The target is tubulin-specific chaperone A from Eurotiomycetidae, possibly a single domain of it: MAPRSQLEIATSAVQRLVKEEASYRREAEQQKERIKKLEAQDASTDENRDYMLKQERLALEETERIFPSLKQKIEESIAKLNGLLVEEGKKGAESNVEHINAAKEAIANARVAEREIA

The starting binder is this nanobody, numbered sequentially like the target: EVQVVESGGGLVQPGGSLRLSCAASGFDFESVIVTIGWYRQAPGNQHERVAIINFRDETEYPDSVKGRFTISRDNAKNTGYLQMNSLKSEDTAVYYCATLRYVFGRGYVTYWGQGTQVTVSS

All structures and binding outcomes here are computational estimates, and none has been measured.

We begin with R56L+F104P. The binder's Arg56, in CDR2, forms salt bridges with target Glu61 and Glu62, while its Phe104, in CDR3, rests against target Tyr24 and Glu27. Predicted binding is far weaker, so the starting design remains our baseline. No reliable pose emerges. Lost charge pairing or a proline-constrained loop could be responsible.

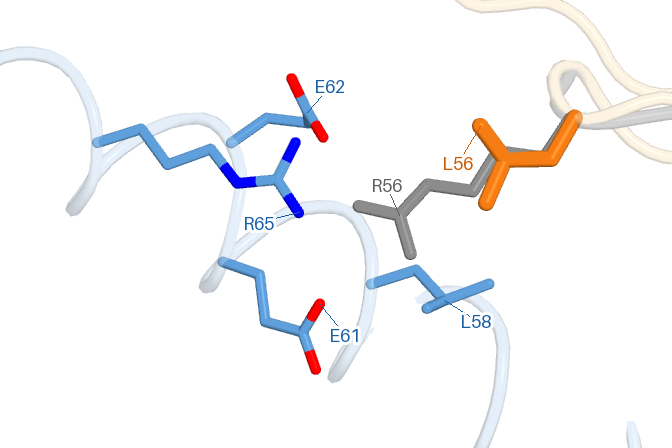
R56L is overlaid on the baseline pose near target Leu58, Glu61, Glu62 and Arg65, with the old side chain gray, the new orange and the target blue. Each close-up shows one of several predicted models, with close polar atoms joined by dashes; the description keeps to bonds found in a majority of the models.

R56L+Y108F pairs that arginine edit with one at CDR3's Tyr108, which touches target Met52, Gln55, Glu56 and Ala59 and hydrogen-bonds to the Gln55 backbone. Computed binding drops sharply, again without a dependable pose. Suspicion falls on the shared R56L, though neither variant isolates it.

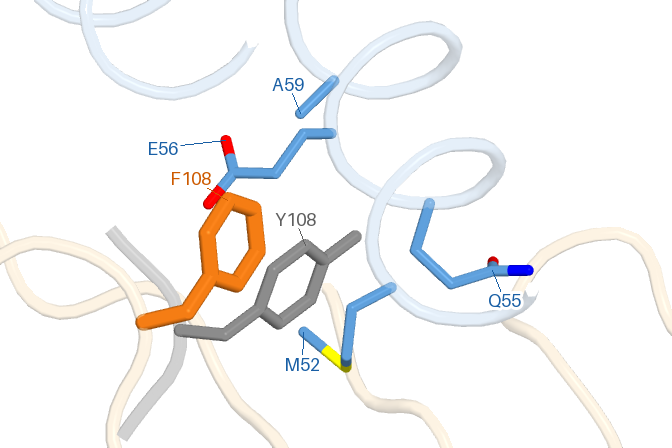
Y108F is overlaid on the baseline pose beside target Met52, Gln55, Glu56 and Ala59.

G105R changes a CDR3 glycine whose backbone hydrogen-bonds to target Glu27. The calculation disfavors it and leaves the binder's placement uncertain. Glycine allows backbone shapes that other residues resist, and this loop may need one.

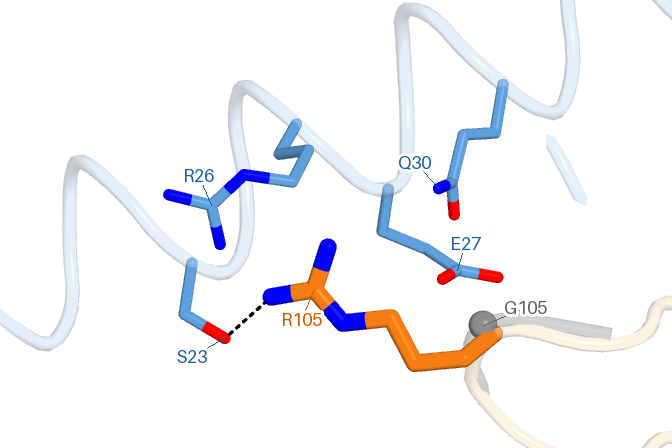
G105R is shown with target Ser23, Arg26, Glu27 and Gln30.

G105N+G107Q replaces the same glycine along with the binder's Gly107, which only grazes target Arg34 and Glu56. This is expected to reduce affinity. The new contacts are unclear, but the result again suggests a loop that relies on glycine.

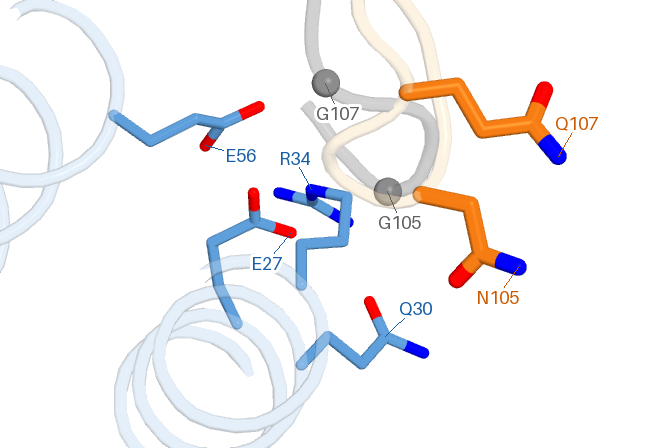
G105N+G107Q is overlaid on the baseline pose near target Glu27, Gln30, Arg34 and Glu56.

Over in CDR2, I52M alters a residue lying against target Tyr51. Computed binding goes up, and this becomes the baseline. Methionine keeps the same partner, and its flexible, unbranched chain perhaps fits the aromatic ring better.

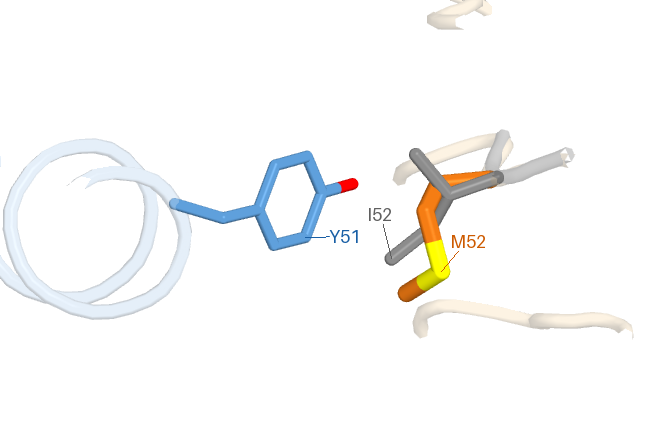
I52M is shown beside target Tyr51.

Now consider Y102N. CDR3's Tyr102 hydrogen-bonds to target Glu27, Gln31 and Arg34 and presses against Glu27, Gln31 and Ala59. The variant is strongly disfavored by the calculation, with no trustworthy pose. Asparagine is polar, but probably too short and small to replace the tyrosine's reach and surface.

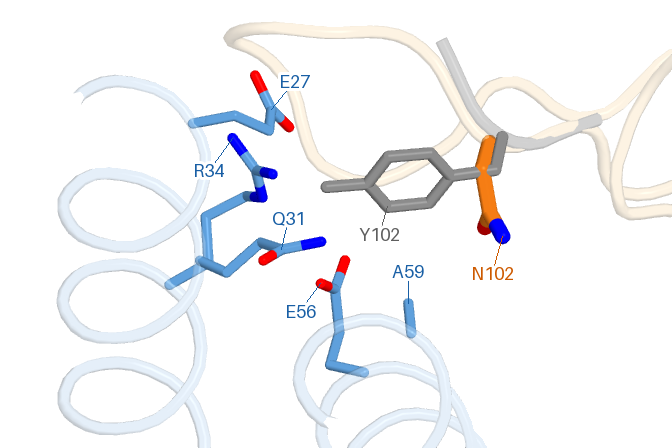
Y102N is overlaid on the baseline pose among target Glu27, Gln31, Arg34, Glu56 and Ala59.

F55L swaps out a CDR2 ring that sits on target Leu58 and Glu62. Predicted binding is much weaker. The binder adopts a different pose, with the leucine meeting target Asn48, Tyr51 and Met52. The ring may therefore help set the binder's orientation, something hydrophobicity alone doesn't ensure.

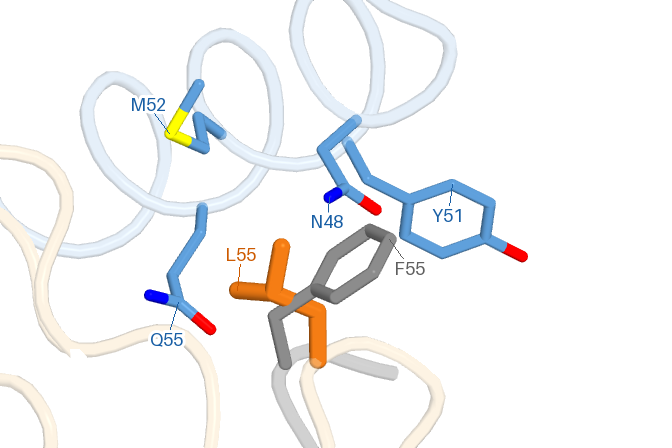
F55L is shown near target Asn48, Tyr51, Met52 and Gln55, with the baseline binder overlaid on the variant's pose.

In CDR1, I33L reshapes a side chain touching target Glu62. Computed binding is about the same, and the baseline stays. Leucine keeps that contact and also reaches target Ala59, so an added contact need not bring a gain.

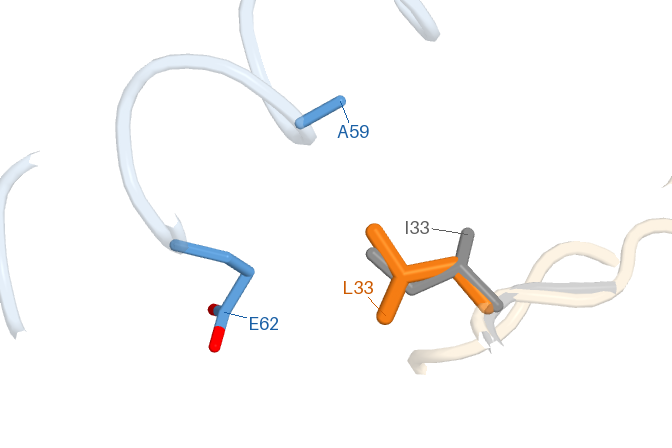
I33L is shown with target Ala59 and Glu62.

F104L returns us to the binder's ring on target Tyr24 and Glu27. The edit is expected to reduce affinity. Leucine still meets Glu27 but loses Tyr24, suggesting that contact between the two aromatic residues matters.

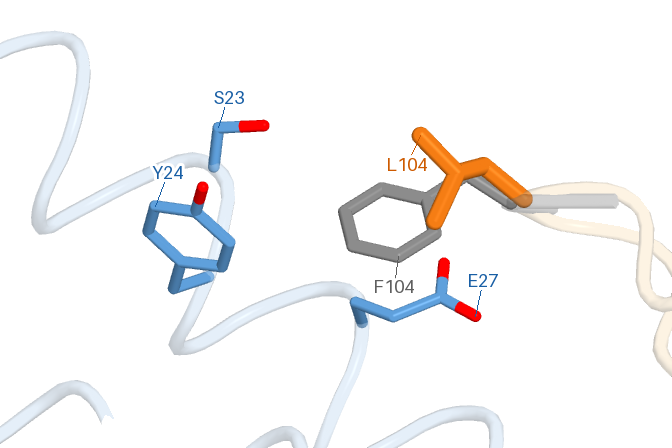
F104L is shown with target Ser23, Tyr24 and Glu27.

Here is Y108F by itself. In the current baseline, Tyr108 contacts target Met52, Gln55 and Glu56. Predicted binding is stronger, and the edit joins I52M in the baseline. Phenylalanine holds those partners and adds target Ala59. The tyrosine's hydrogen bond was already absent from the I52M model, so its hydroxyl may have been shielded from water for little return.

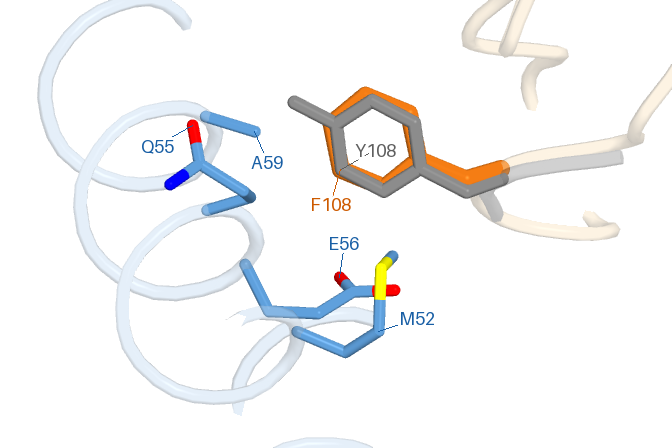
Y108F is shown with target Met52, Gln55, Glu56 and Ala59.

N54D+E58D edits CDR2, where Asn54 touches and hydrogen-bonds to target Gln55, and Glu58 forms a salt bridge with target Lys54. Predicted affinity hardly moves, and neither edit is kept. The aspartates preserve these interactions, which likely explains the tolerance, and the binder's Thr35 gains a hydrogen bond to target Gln55.

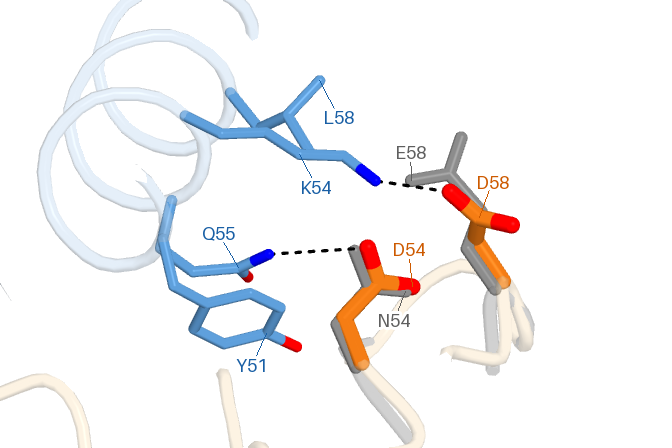
N54D+E58D is shown with target Tyr51, Lys54, Gln55 and Leu58.

M52I+Y102F restores the binder's isoleucine opposite target Tyr51 and removes the hydroxyl from Tyr102, the hydrogen-bonding partner of target Glu27, Gln31 and Arg34. Computed binding falls steeply, and the pose is unresolved. Undoing the methionine presumably costs something, and losing the hydroxyl may cost more, but we can't separate the two.

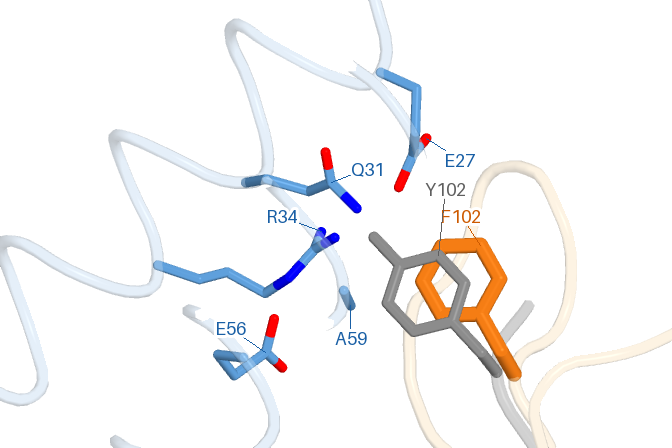
Y102F is overlaid on the baseline pose among target Glu27, Gln31, Arg34, Glu56 and Ala59.

R56N changes only the binder's Arg56, which leans on target Leu58 and pairs with Glu61 and Glu62, close to the target's positive Arg65. The calculation heavily disfavors it and finds no convincing pose. A long, positive side chain reaching the glutamates seems to outweigh any repulsion from Arg65, which also fits both R56L variants.

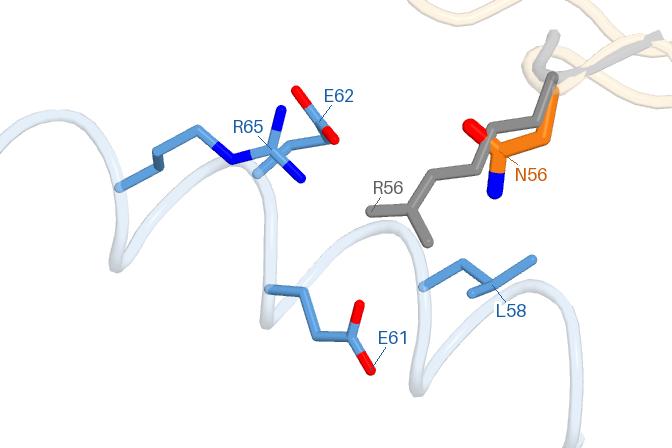
R56N is overlaid on the baseline pose near target Leu58, Glu61, Glu62 and Arg65.

R106W+G107W puts two tryptophans in CDR3. Both old residues brush target Arg34, and Gly107 also skims target Glu56. Predicted binding is far weaker, with no reliable contacts to inspect. Even where contact is light, the loop may lack the room or flexibility for such bulk.

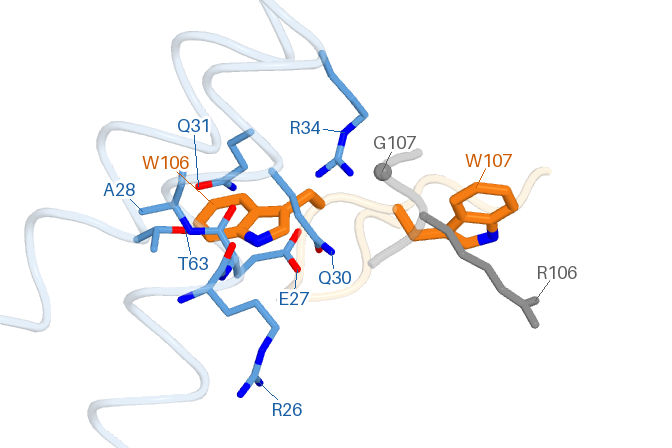
R106W+G107W is overlaid on the baseline pose near target residues including Glu27, Gln30, Gln31 and Arg34.

Y102V+R106Y replaces the binder's Tyr102, bonded to target Glu27, Gln31 and Arg34, and its Arg106, at the edge of Arg34. We get a large drop in computed binding and an uncertain pose. Valine's side chain cannot hydrogen-bond, a plausible cause given the other Tyr102 variants, although R106Y may contribute.

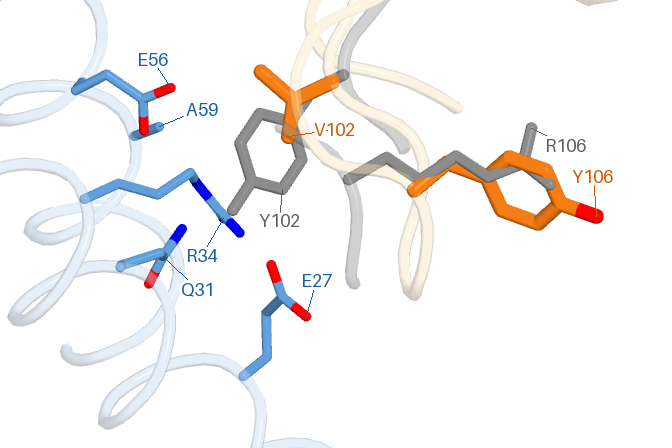
Y102V+R106Y is overlaid on the baseline pose among target Glu27, Gln31, Arg34, Glu56 and Ala59.

Back in CDR1, I33L+T35I changes Ile33, next to target Glu62, and Thr35, next to target Tyr51. The pair is expected to enhance affinity, and both edits enter the baseline. Leu33 touches target Ala59 and Glu62, while Ile35 spans target Tyr51 and Gln55. Elsewhere, the binder's Phe55 picks up target Ala59, and its Gly105 backbone bonds to target Gln30. Since I33L alone was neutral earlier, the larger nonpolar surface of Ile35 is the likelier cause, possibly in concert with the leucine.

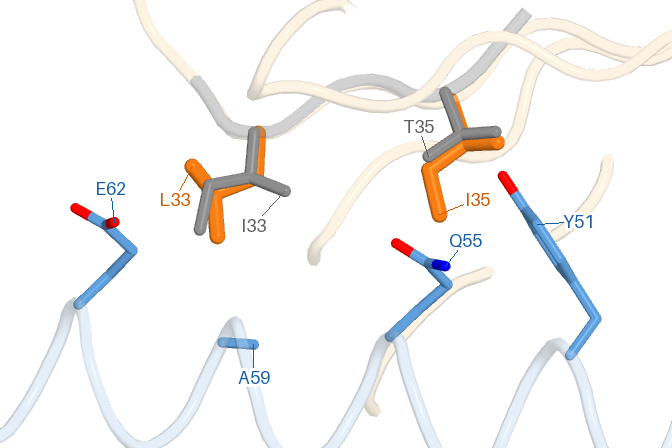
I33L+T35I is shown with target Tyr51, Gln55, Ala59 and Glu62.

E58D+F108V involves the binder's Glu58, paired with target Lys54, and its Phe108, nestled among target Met52, Gln55, Glu56 and Ala59. Computed binding goes down a long way. Asp58 loses the salt bridge and just grazes target Leu58, and Val108 scarcely reaches target Glu56. The binder's Tyr102 also loses its hold on target Glu27 and its hydrogen bond to Gln31. E58D was tolerated alongside N54D, so the missing ring is the stronger suspect, perhaps because it braces CDR3.

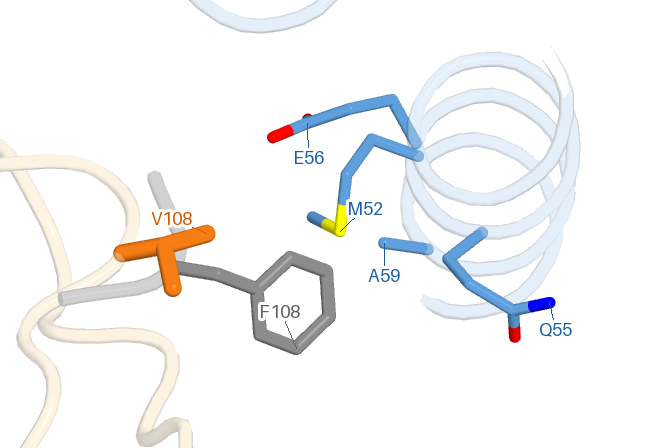
F108V is shown with target Met52, Gln55, Glu56 and Ala59.

D57G removes a CDR2 side chain that has no consistent contact with the target. Predicted binding is essentially unchanged, and the baseline stands. Glycine makes no lasting contact either, so there was probably little to gain or lose.

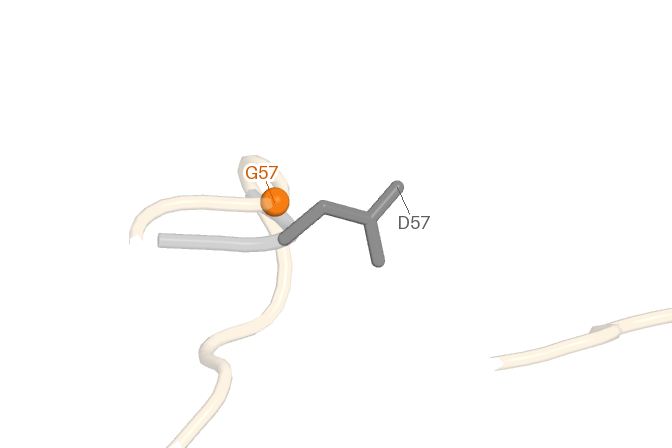
D57G is shown with no target residue near enough to draw.

The best design overall carries I33L+T35I+I52M+Y108F. Its interface is confidently modelled, and its predicted binding is far stronger than the starting design's.

Here is its sequence: EVQVVESGGGLVQPGGSLRLSCAASGFDFESVLVIIGWYRQAPGNQHERVAMINFRDETEYPDSVKGRFTISRDNAKNTGYLQMNSLKSEDTAVYYCATLRYVFGRGFVTYWGQGTQVTVSS

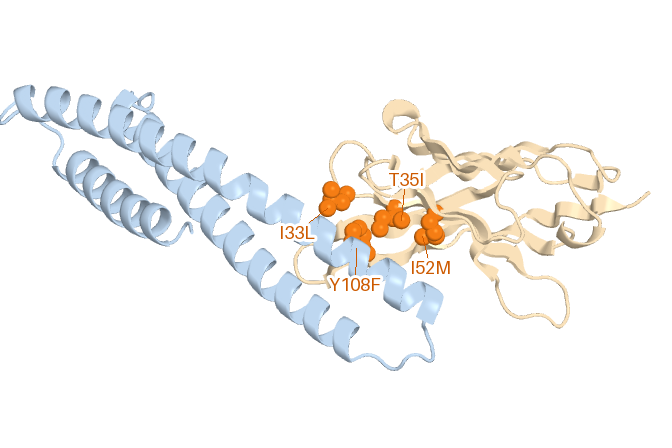
The whole final complex is shown with the target pale blue, the binder pale orange and the side chains that differ from the start as orange spheres.

So what does this helical surface want from a binder? In CDR3, the predictions favor tyrosine at 102 to hydrogen-bond with target Glu27, Gln31 and Arg34, an aromatic ring at 104 against target Tyr24, and phenylalanine at 108 over target Met52, Gln55, Glu56 and Ala59. In CDR2, they favor phenylalanine at 55 on target Leu58 and Glu62, and arginine at 56 facing target Glu61 and Glu62. Around target Tyr51 they prefer nonpolar side chains: methionine at binder position 52, and isoleucine at 35 together with leucine at 33.

The calculations tolerate the paired aspartates at binder positions 54 and 58, and glycine at 57. They argue against shrinking those interface rings to smaller, nonaromatic residues, taking the charge from Arg56, or adding bulk to the glycine-rich stretch from 105 to 107.